# Design review: an antibody Fv against a Thalassomonas STAS domain protein

The starting design was an antibody Fv, modelled against a helical face and neighbouring loops of a STAS domain-containing protein from Thalassomonas.

Target sequence: MSQIEFALSAQGGTLSGEFTRHTVPTLAANTIKKLLKNDNAVLDLKAVSGVDTAGLAWLLALVEQAEKARKEVTLKHLPEDLLKLAKLSGVDHFLPIREC

Starting design: VH: DVQLQESGPSLVKPSQTLSLTCSVTGDLRIFRSWSWIRKFPGNRLEYMGFVGFLADADYNPSLKSRISITRDTSKNQYYLDLNSVTTEDTATYYCANDRMRYWGQGTLVTVSA VL: DIVLTQSPATLSVTPGNSVSLSCRASQSVRKRLHWYQQKSHESPRLLIKYATELLSGIPSRFSGSGSGTDFTLSINSVETEDFGMYFCQQMDDENITFGGGTKLEIK

H: and L: mark the binder's heavy and light chains, unprefixed residues belong to the target, and numbering runs sequentially along each chain. All structures and binding outcomes here were computed, not measured.

H:Phe53 lay against Leu60, Val63, Glu64 and Phe94, while H:Arg32 touched Val63, Glu67 and Phe94. H:Ser33 hydrogen-bonded to Glu67. Salt bridges joined H:Arg99 to Glu67 and Glu72, and H:Asp56 to Lys68. The light chain gathered around Arg70 and reached Asp39 through L:Arg30 and L:Arg32.

Each step was compared with the parent sequence, meaning the best design up to that point.

## 1. CDR-H3

The H:D98I variant showed poorer predicted binding. H:Asp98 had made no steady contact, whereas isoleucine packed against Glu67 and Arg70. However, H:Arg99 stopped packing on Glu67, H:Arg32 left Val63 and H:Asp58 left Lys68. The new contacts apparently cost more than they added.

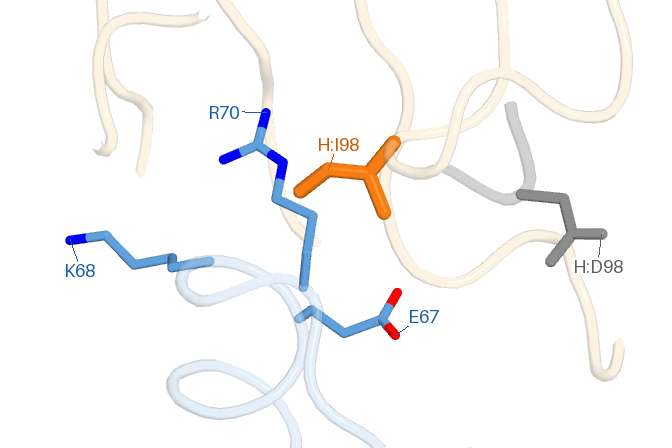
H:D98I near Glu67, Lys68 and Arg70, with the old binder laid onto the new pose (old side chain gray, new orange, target residues blue). Only one of the repeated predictions is pictured each time, with dashes for its possible hydrogen bonds; a bond that most other predictions lack is treated as absent in the text.

## 2. The heavy-chain loops and CDR-L3

With H:R29S, H:F53M, H:R99E and L:M91Y, predicted binding worsened sharply. No reliable pose emerged. Glutamate in place of H:Arg99 would face Glu67 and Glu72 with a like charge, a plausible cause, though the loss of the H:Phe53 ring could also have mattered.

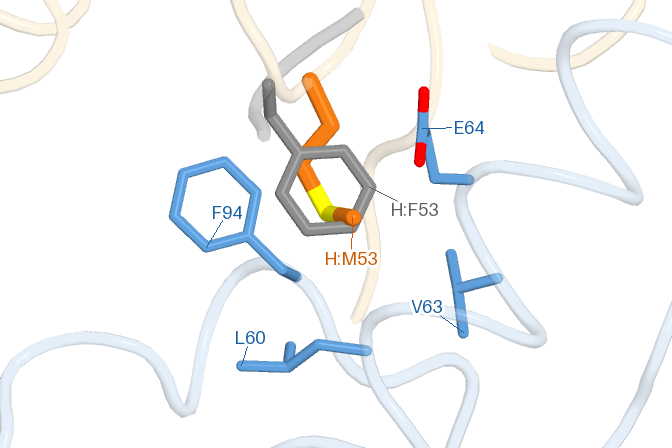
H:F53M with Leu60, Val63, Glu64 and Phe94.

## 3. CDR-H1, CDR-L1 and CDR-L2

The variant carrying H:R32E, H:S33R, L:R30S and L:Y50H was predicted to engage the target far less strongly than the parent sequence. Its placement was uncertain. The replacements put an acid where H:Arg32 had met Glu67, enlarged the small hydrogen-bonding H:Ser33, and removed side chains that had reached Asp39 and the Arg70 backbone.

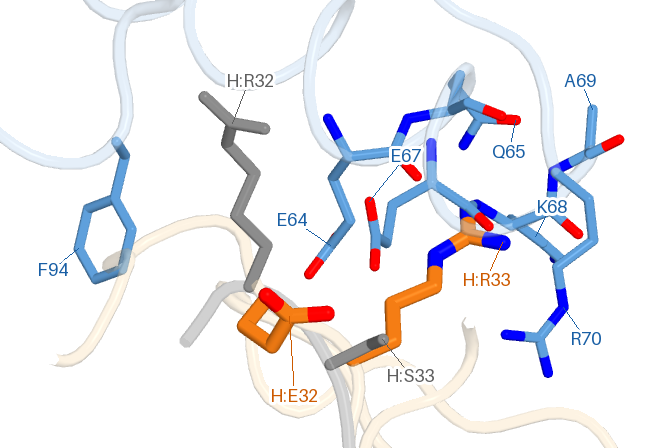
H:R32E and H:S33R laid onto the earlier pose, near Glu67, Lys68 and Phe94.

## 4. The heavy-chain loops

The H:R29F, H:R32E, H:A57M and H:R99Y mutant was classed as strongly affinity-reducing in the prediction. It could not be placed with confidence. Both arginines beside Glu67 were gone, which probably left that acid poorly compensated.

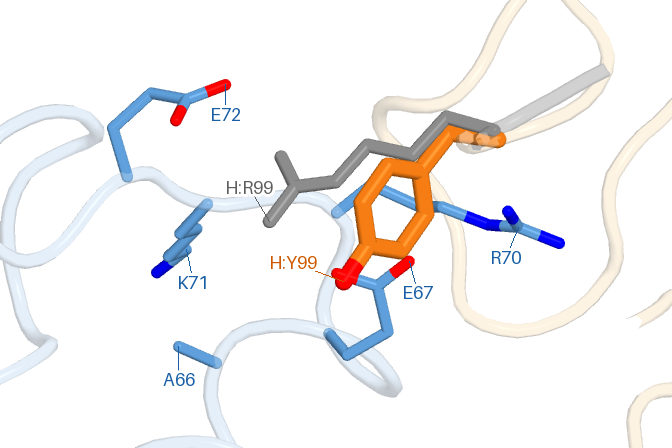
H:R99Y laid onto the earlier pose, near Glu67, Arg70 and Glu72.

## 5. CDR-H1, CDR-H2 and CDR-L1

The H:S33I, H:F50W, H:G52H and L:R30N variant showed much poorer predicted binding. Again the pose was unresolved. Isoleucine could not donate the H:Ser33 hydrogen bond, and larger side chains may have crowded the helix bearing Glu64, Glu67 and Lys68.

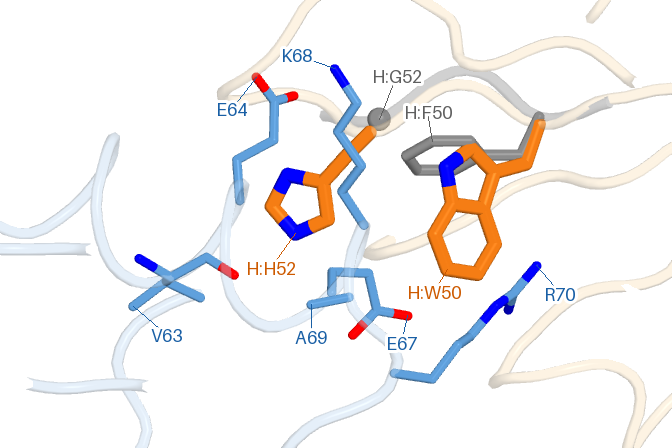
H:F50W and H:G52H laid onto the earlier pose, near Glu64, Glu67 and Lys68.

## 6. CDR-H2

With H:G52T, predicted binding improved. Glycine had only grazed Glu64; threonine hydrogen-bonded to it and packed against both Glu64 and Lys68. A compact side chain with a hydroxyl seemed to suit this charged surface, outweighing the loss of backbone hydrogen bonds from H:Phe53 and H:Leu54 to Glu64 and of H:Leu54 packing on Leu60. This variant became the parent sequence.

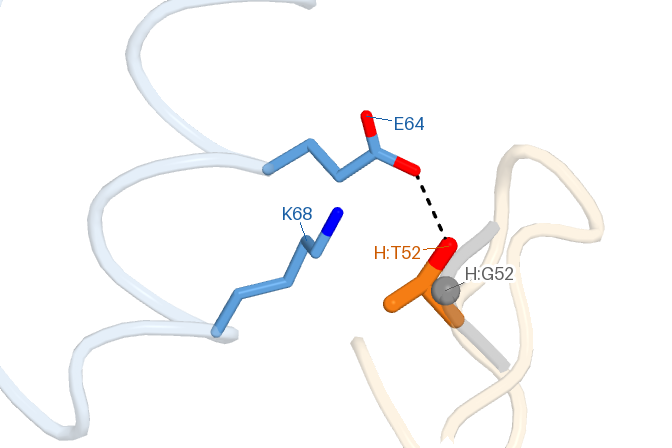
H:G52T with Glu64 and Lys68.

## 7. CDR-H2

The H:F53T variant was predicted to engage the target far less strongly than its parent. Phenylalanine had covered Val63, Glu64 and Phe94, and with threonine no dependable pose remained. As the only replacement, it suggested that this largely hydrophobic patch needed a large nonpolar partner.

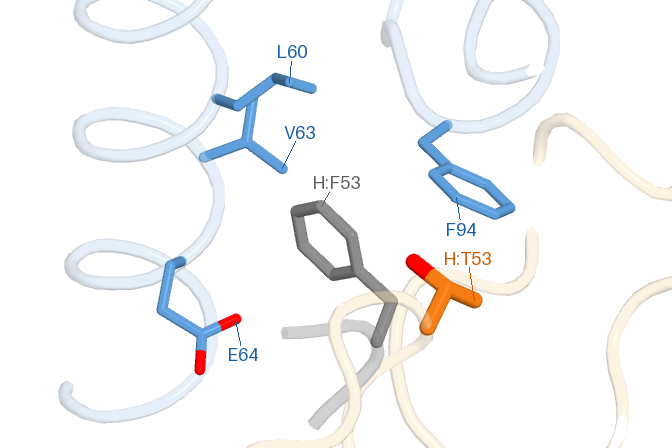
H:F53T with Leu60, Val63, Glu64 and Phe94.

## 8. CDR-H2, CDR-L1 and CDR-L3

The H:A55D, H:D58E, L:R30K and L:I96L mutant was classed as affinity-enhancing in the prediction. H:Asp58 had no steady contact in the parent, but the longer glutamate packed against Lys68 and formed a salt bridge with it. L:Leu96 touched Arg70 as isoleucine had, and positions H:55 and L:30 made no steady contact before or after. The salt bridge was a likely explanation, although it was not tested alone. All four replacements entered the parent sequence.

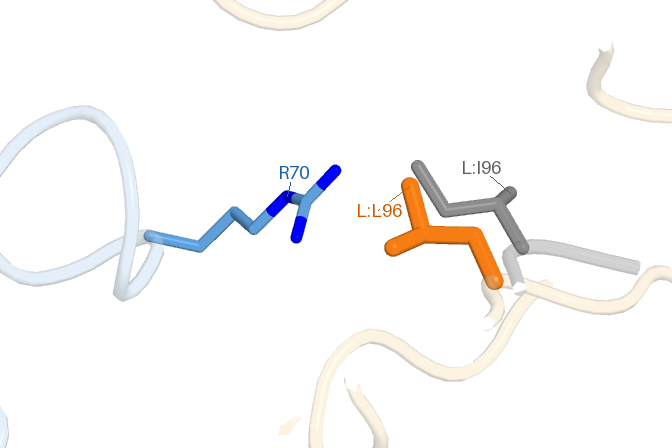
L:I96L with Arg70.

## 9. CDR-H2, CDR-H3 and CDR-L3

The H:T52K, H:L54Y, H:R99Q and L:M91W variant showed much poorer predicted binding. No trustworthy pose was found. Neutral glutamine could not reproduce the H:Arg99 salt bridges, and lysine put a positive charge where H:Thr52 had packed on Lys68; either may have contributed.

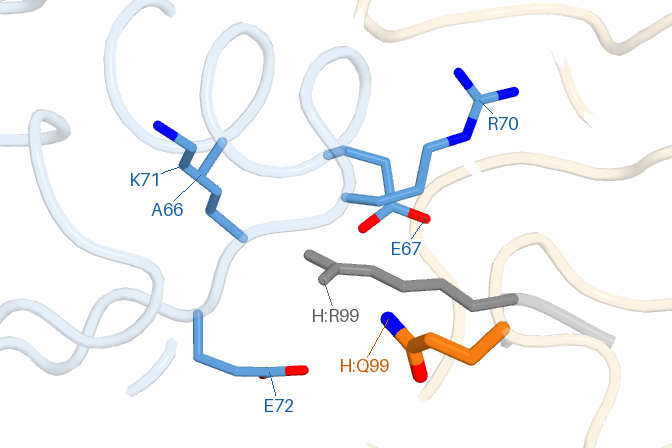
H:R99Q laid onto the earlier pose, near Glu67, Arg70 and Glu72.

## 10. CDR-H1 and CDR-L3

With H:R29F, H:F31W, H:S33N and L:M91I, predicted binding fell steeply. H:Trp31 reached Gly90, Val91 and Phe94, where phenylalanine had only brushed Phe94, and L:Ile91 stayed on Arg70. But H:Phe29 lost His93, H:Asn33 lost the hydrogen bond to Glu67, and H:Arg32 stopped packing on Phe94. The added hydrophobic contact apparently could not compensate.

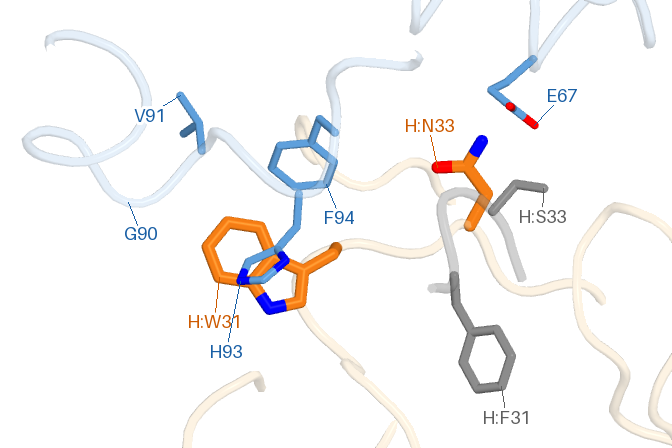
H:F31W and H:S33N near Glu67, Gly90, Val91 and Phe94, with the old binder laid onto the new pose.

## 11. CDR-L3

The L:M91Q variant was predicted to engage the target about as strongly as the parent sequence. Glutamine kept methionine's packing on Arg70 and added a hydrogen bond to its backbone, while L:Arg32 stopped packing there. The exchange looked even, and methionine was retained.

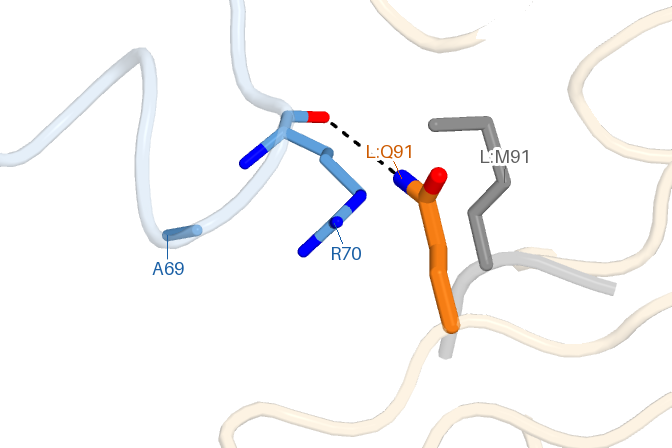
L:M91Q with Ala69 and Arg70.

## 12. The heavy-chain loops and CDR-L3

The H:R29K, H:E58D, H:R99G and L:L96N mutant was classed as affinity-reducing in the prediction. H:Lys29 still touched His93, but glycine lost all the steady contacts of H:Arg99, H:Asp58 fell short of the Lys68 salt bridge, and L:Asn96 only skimmed Arg70. New contacts, including a salt bridge from L:Lys49 to Glu72, may have limited the damage.

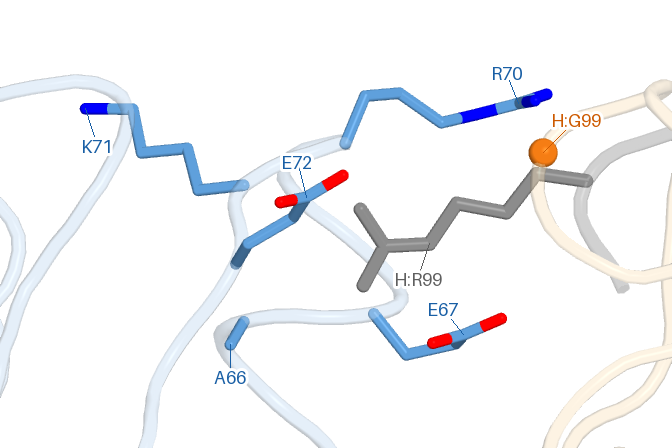
H:R99G with Glu67, Arg70, Lys71 and Glu72.

## 13. CDR-H1, CDR-H2 and CDR-L3

The H:F31V, H:F50W, H:L54I and L:L96D variant showed much poorer predicted binding. Contacts at H:31 and H:54 were unchanged. H:Trp50 packed on Glu67 and Lys68, where phenylalanine had met Lys68 and Arg70, and H:Thr52 left Lys68. L:Asp96 hardly reached Arg70 despite its opposite charge, while L:Arg32 lost Arg70 and sat near the like-charged Lys71. The grip around Arg70 appeared to have loosened.

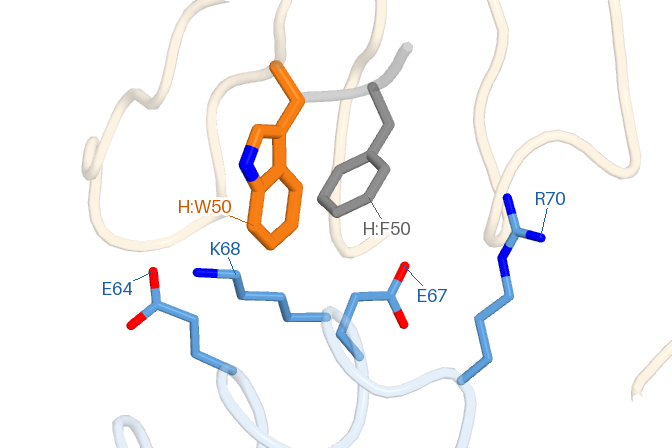
H:F50W with Glu64, Glu67, Lys68 and Arg70.

## 14. The heavy-chain loops

With H:R32W, H:S33A, H:L54V and H:R99K, predicted binding worsened greatly. The complex had no convincing pose. Every side chain that had packed on Glu67 was altered, and keeping a positive charge at H:99 was not enough in this combination.

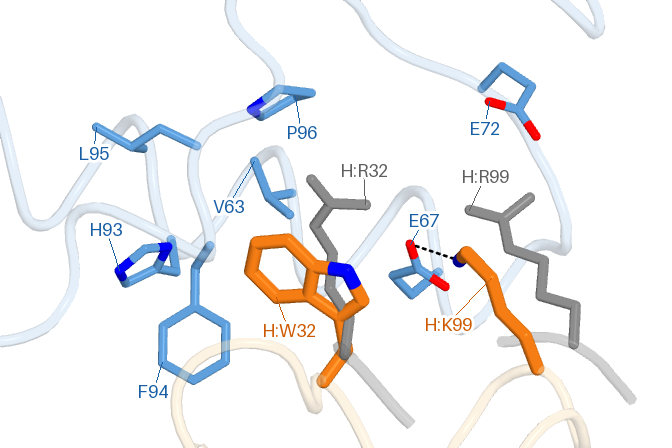
H:R32W and H:R99K with Glu67, Glu72, Phe94 and Pro96.

## 15. The heavy-chain loops and CDR-L3

The H:S33G, H:L54I, H:R99F and L:D93N variant was predicted to engage the target far less strongly than its parent. H:Phe99 packed on Glu67, Arg70 and Glu72 but could not form arginine's salt bridges. H:Gly33 reached Glu67 through its backbone, H:Ile54 stayed on Glu64, and L:Asn93 lost a marginal touch on Arg70. H:Arg32 also left Phe94, and H:Thr52 lost its Glu64 hydrogen bond. New salt bridges from H:Glu58 to Arg70 and L:Lys49 to Glu72 evidently did not offset these losses.

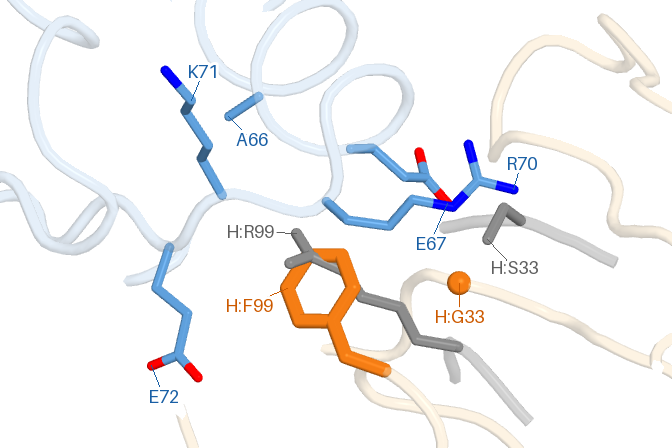
H:R99F and H:S33G with Glu67, Arg70 and Glu72.

## 16. CDR-H2 and CDR-L3

The H:D56S, L:M91Q, L:E94S and L:N95P mutant was classed as roughly affinity-neutral in the prediction. Serine traded the H:Asp56 salt bridge to Lys68 for a hydrogen bond but removed a like charge near Glu64, effects that may have cancelled. L:Gln91 still packed on Arg70, and L:94 and L:95 had little or no contact to lose. The parent sequence was kept.

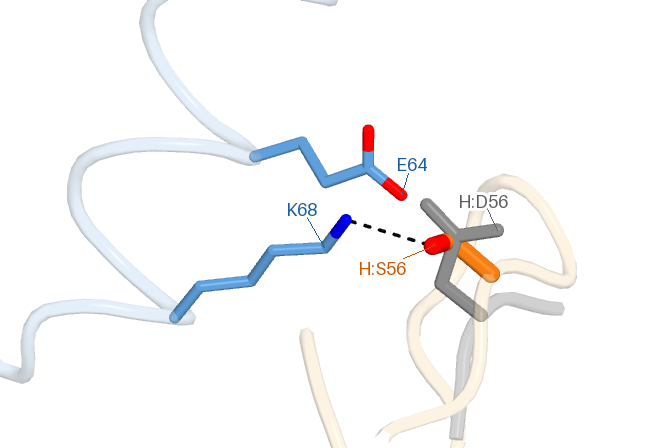
H:D56S with Glu64 and Lys68.

## 17. CDR-H1, CDR-H2 and CDR-L1

The H:R29W, H:R32Y, H:F50L and L:R32I variant showed much poorer predicted binding. H:Tyr32 preserved arginine's contacts with Glu67 and Phe94, though without the charge. H:Trp29 lost His93, and H:Leu50 left Lys68 and scarcely met Arg70. L:Ile32 gave up the Asp39 salt bridge and the hydrogen bonds to the Ala69 and Arg70 backbone, plausibly a major loss.

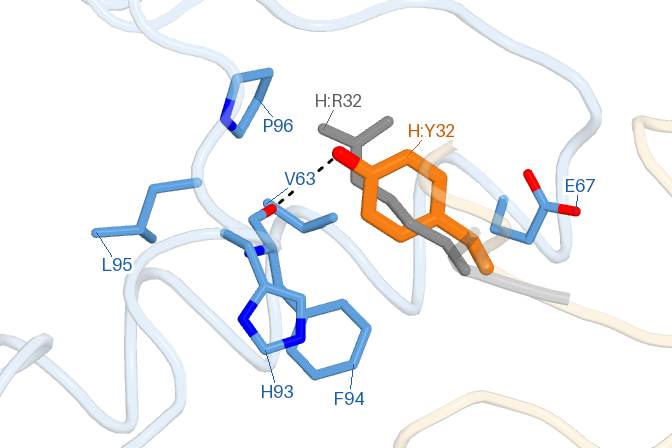
H:R32Y with Val63, Glu67, Phe94 and Pro96.

## The resulting design

The best design was the step 8 variant, carrying H:G52T, H:A55D, H:D58E, L:R30K and L:I96L. Its modelled interface was confident, and its predicted binding was far better than the start's.

Final sequence: VH: DVQLQESGPSLVKPSQTLSLTCSVTGDLRIFRSWSWIRKFPGNRLEYMGFVTFLDDAEYNPSLKSRISITRDTSKNQYYLDLNSVTTEDTATYYCANDRMRYWGQGTLVTVSA VL: DIVLTQSPATLSVTPGNSVSLSCRASQSVKKRLHWYQQKSHESPRLLIKYATELLSGIPSRFSGSGSGTDFTLSINSVETEDFGMYFCQQMDDENLTFGGGTKLEIK

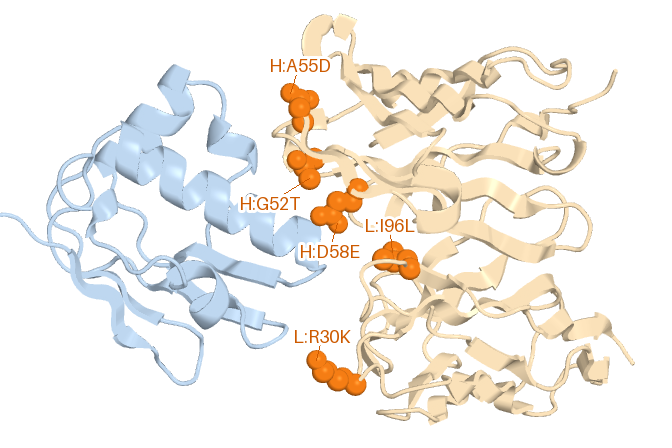
The whole final complex, with the target pale blue, the binder pale orange and side chains differing from the start as orange spheres.

## What this target wants

The predictions favored a large hydrophobic side chain at H:53 over Val63 and Phe94, and a small hydrogen-bond donor at H:52 beside Glu64. Single replacements supported both.

Evidence from combined replacements was less direct. It favored arginine at H:99 for Glu67 and Glu72, arginine at H:32 and serine at H:33 beside Glu67, and an acid long enough to reach Lys68 from H:58. Around Arg70, it favored packing from H:Phe50 and L:Leu96, with L:Arg32 holding the target's backbone and Asp39. L:91 accepted glutamine, and H:56 appeared to tolerate serine.

The predictions argued against shrinking H:Phe53 to a polar residue, placing acids beside Glu67, removing the H:99 salt bridges, or adding hydrophobic bulk that displaced existing contacts.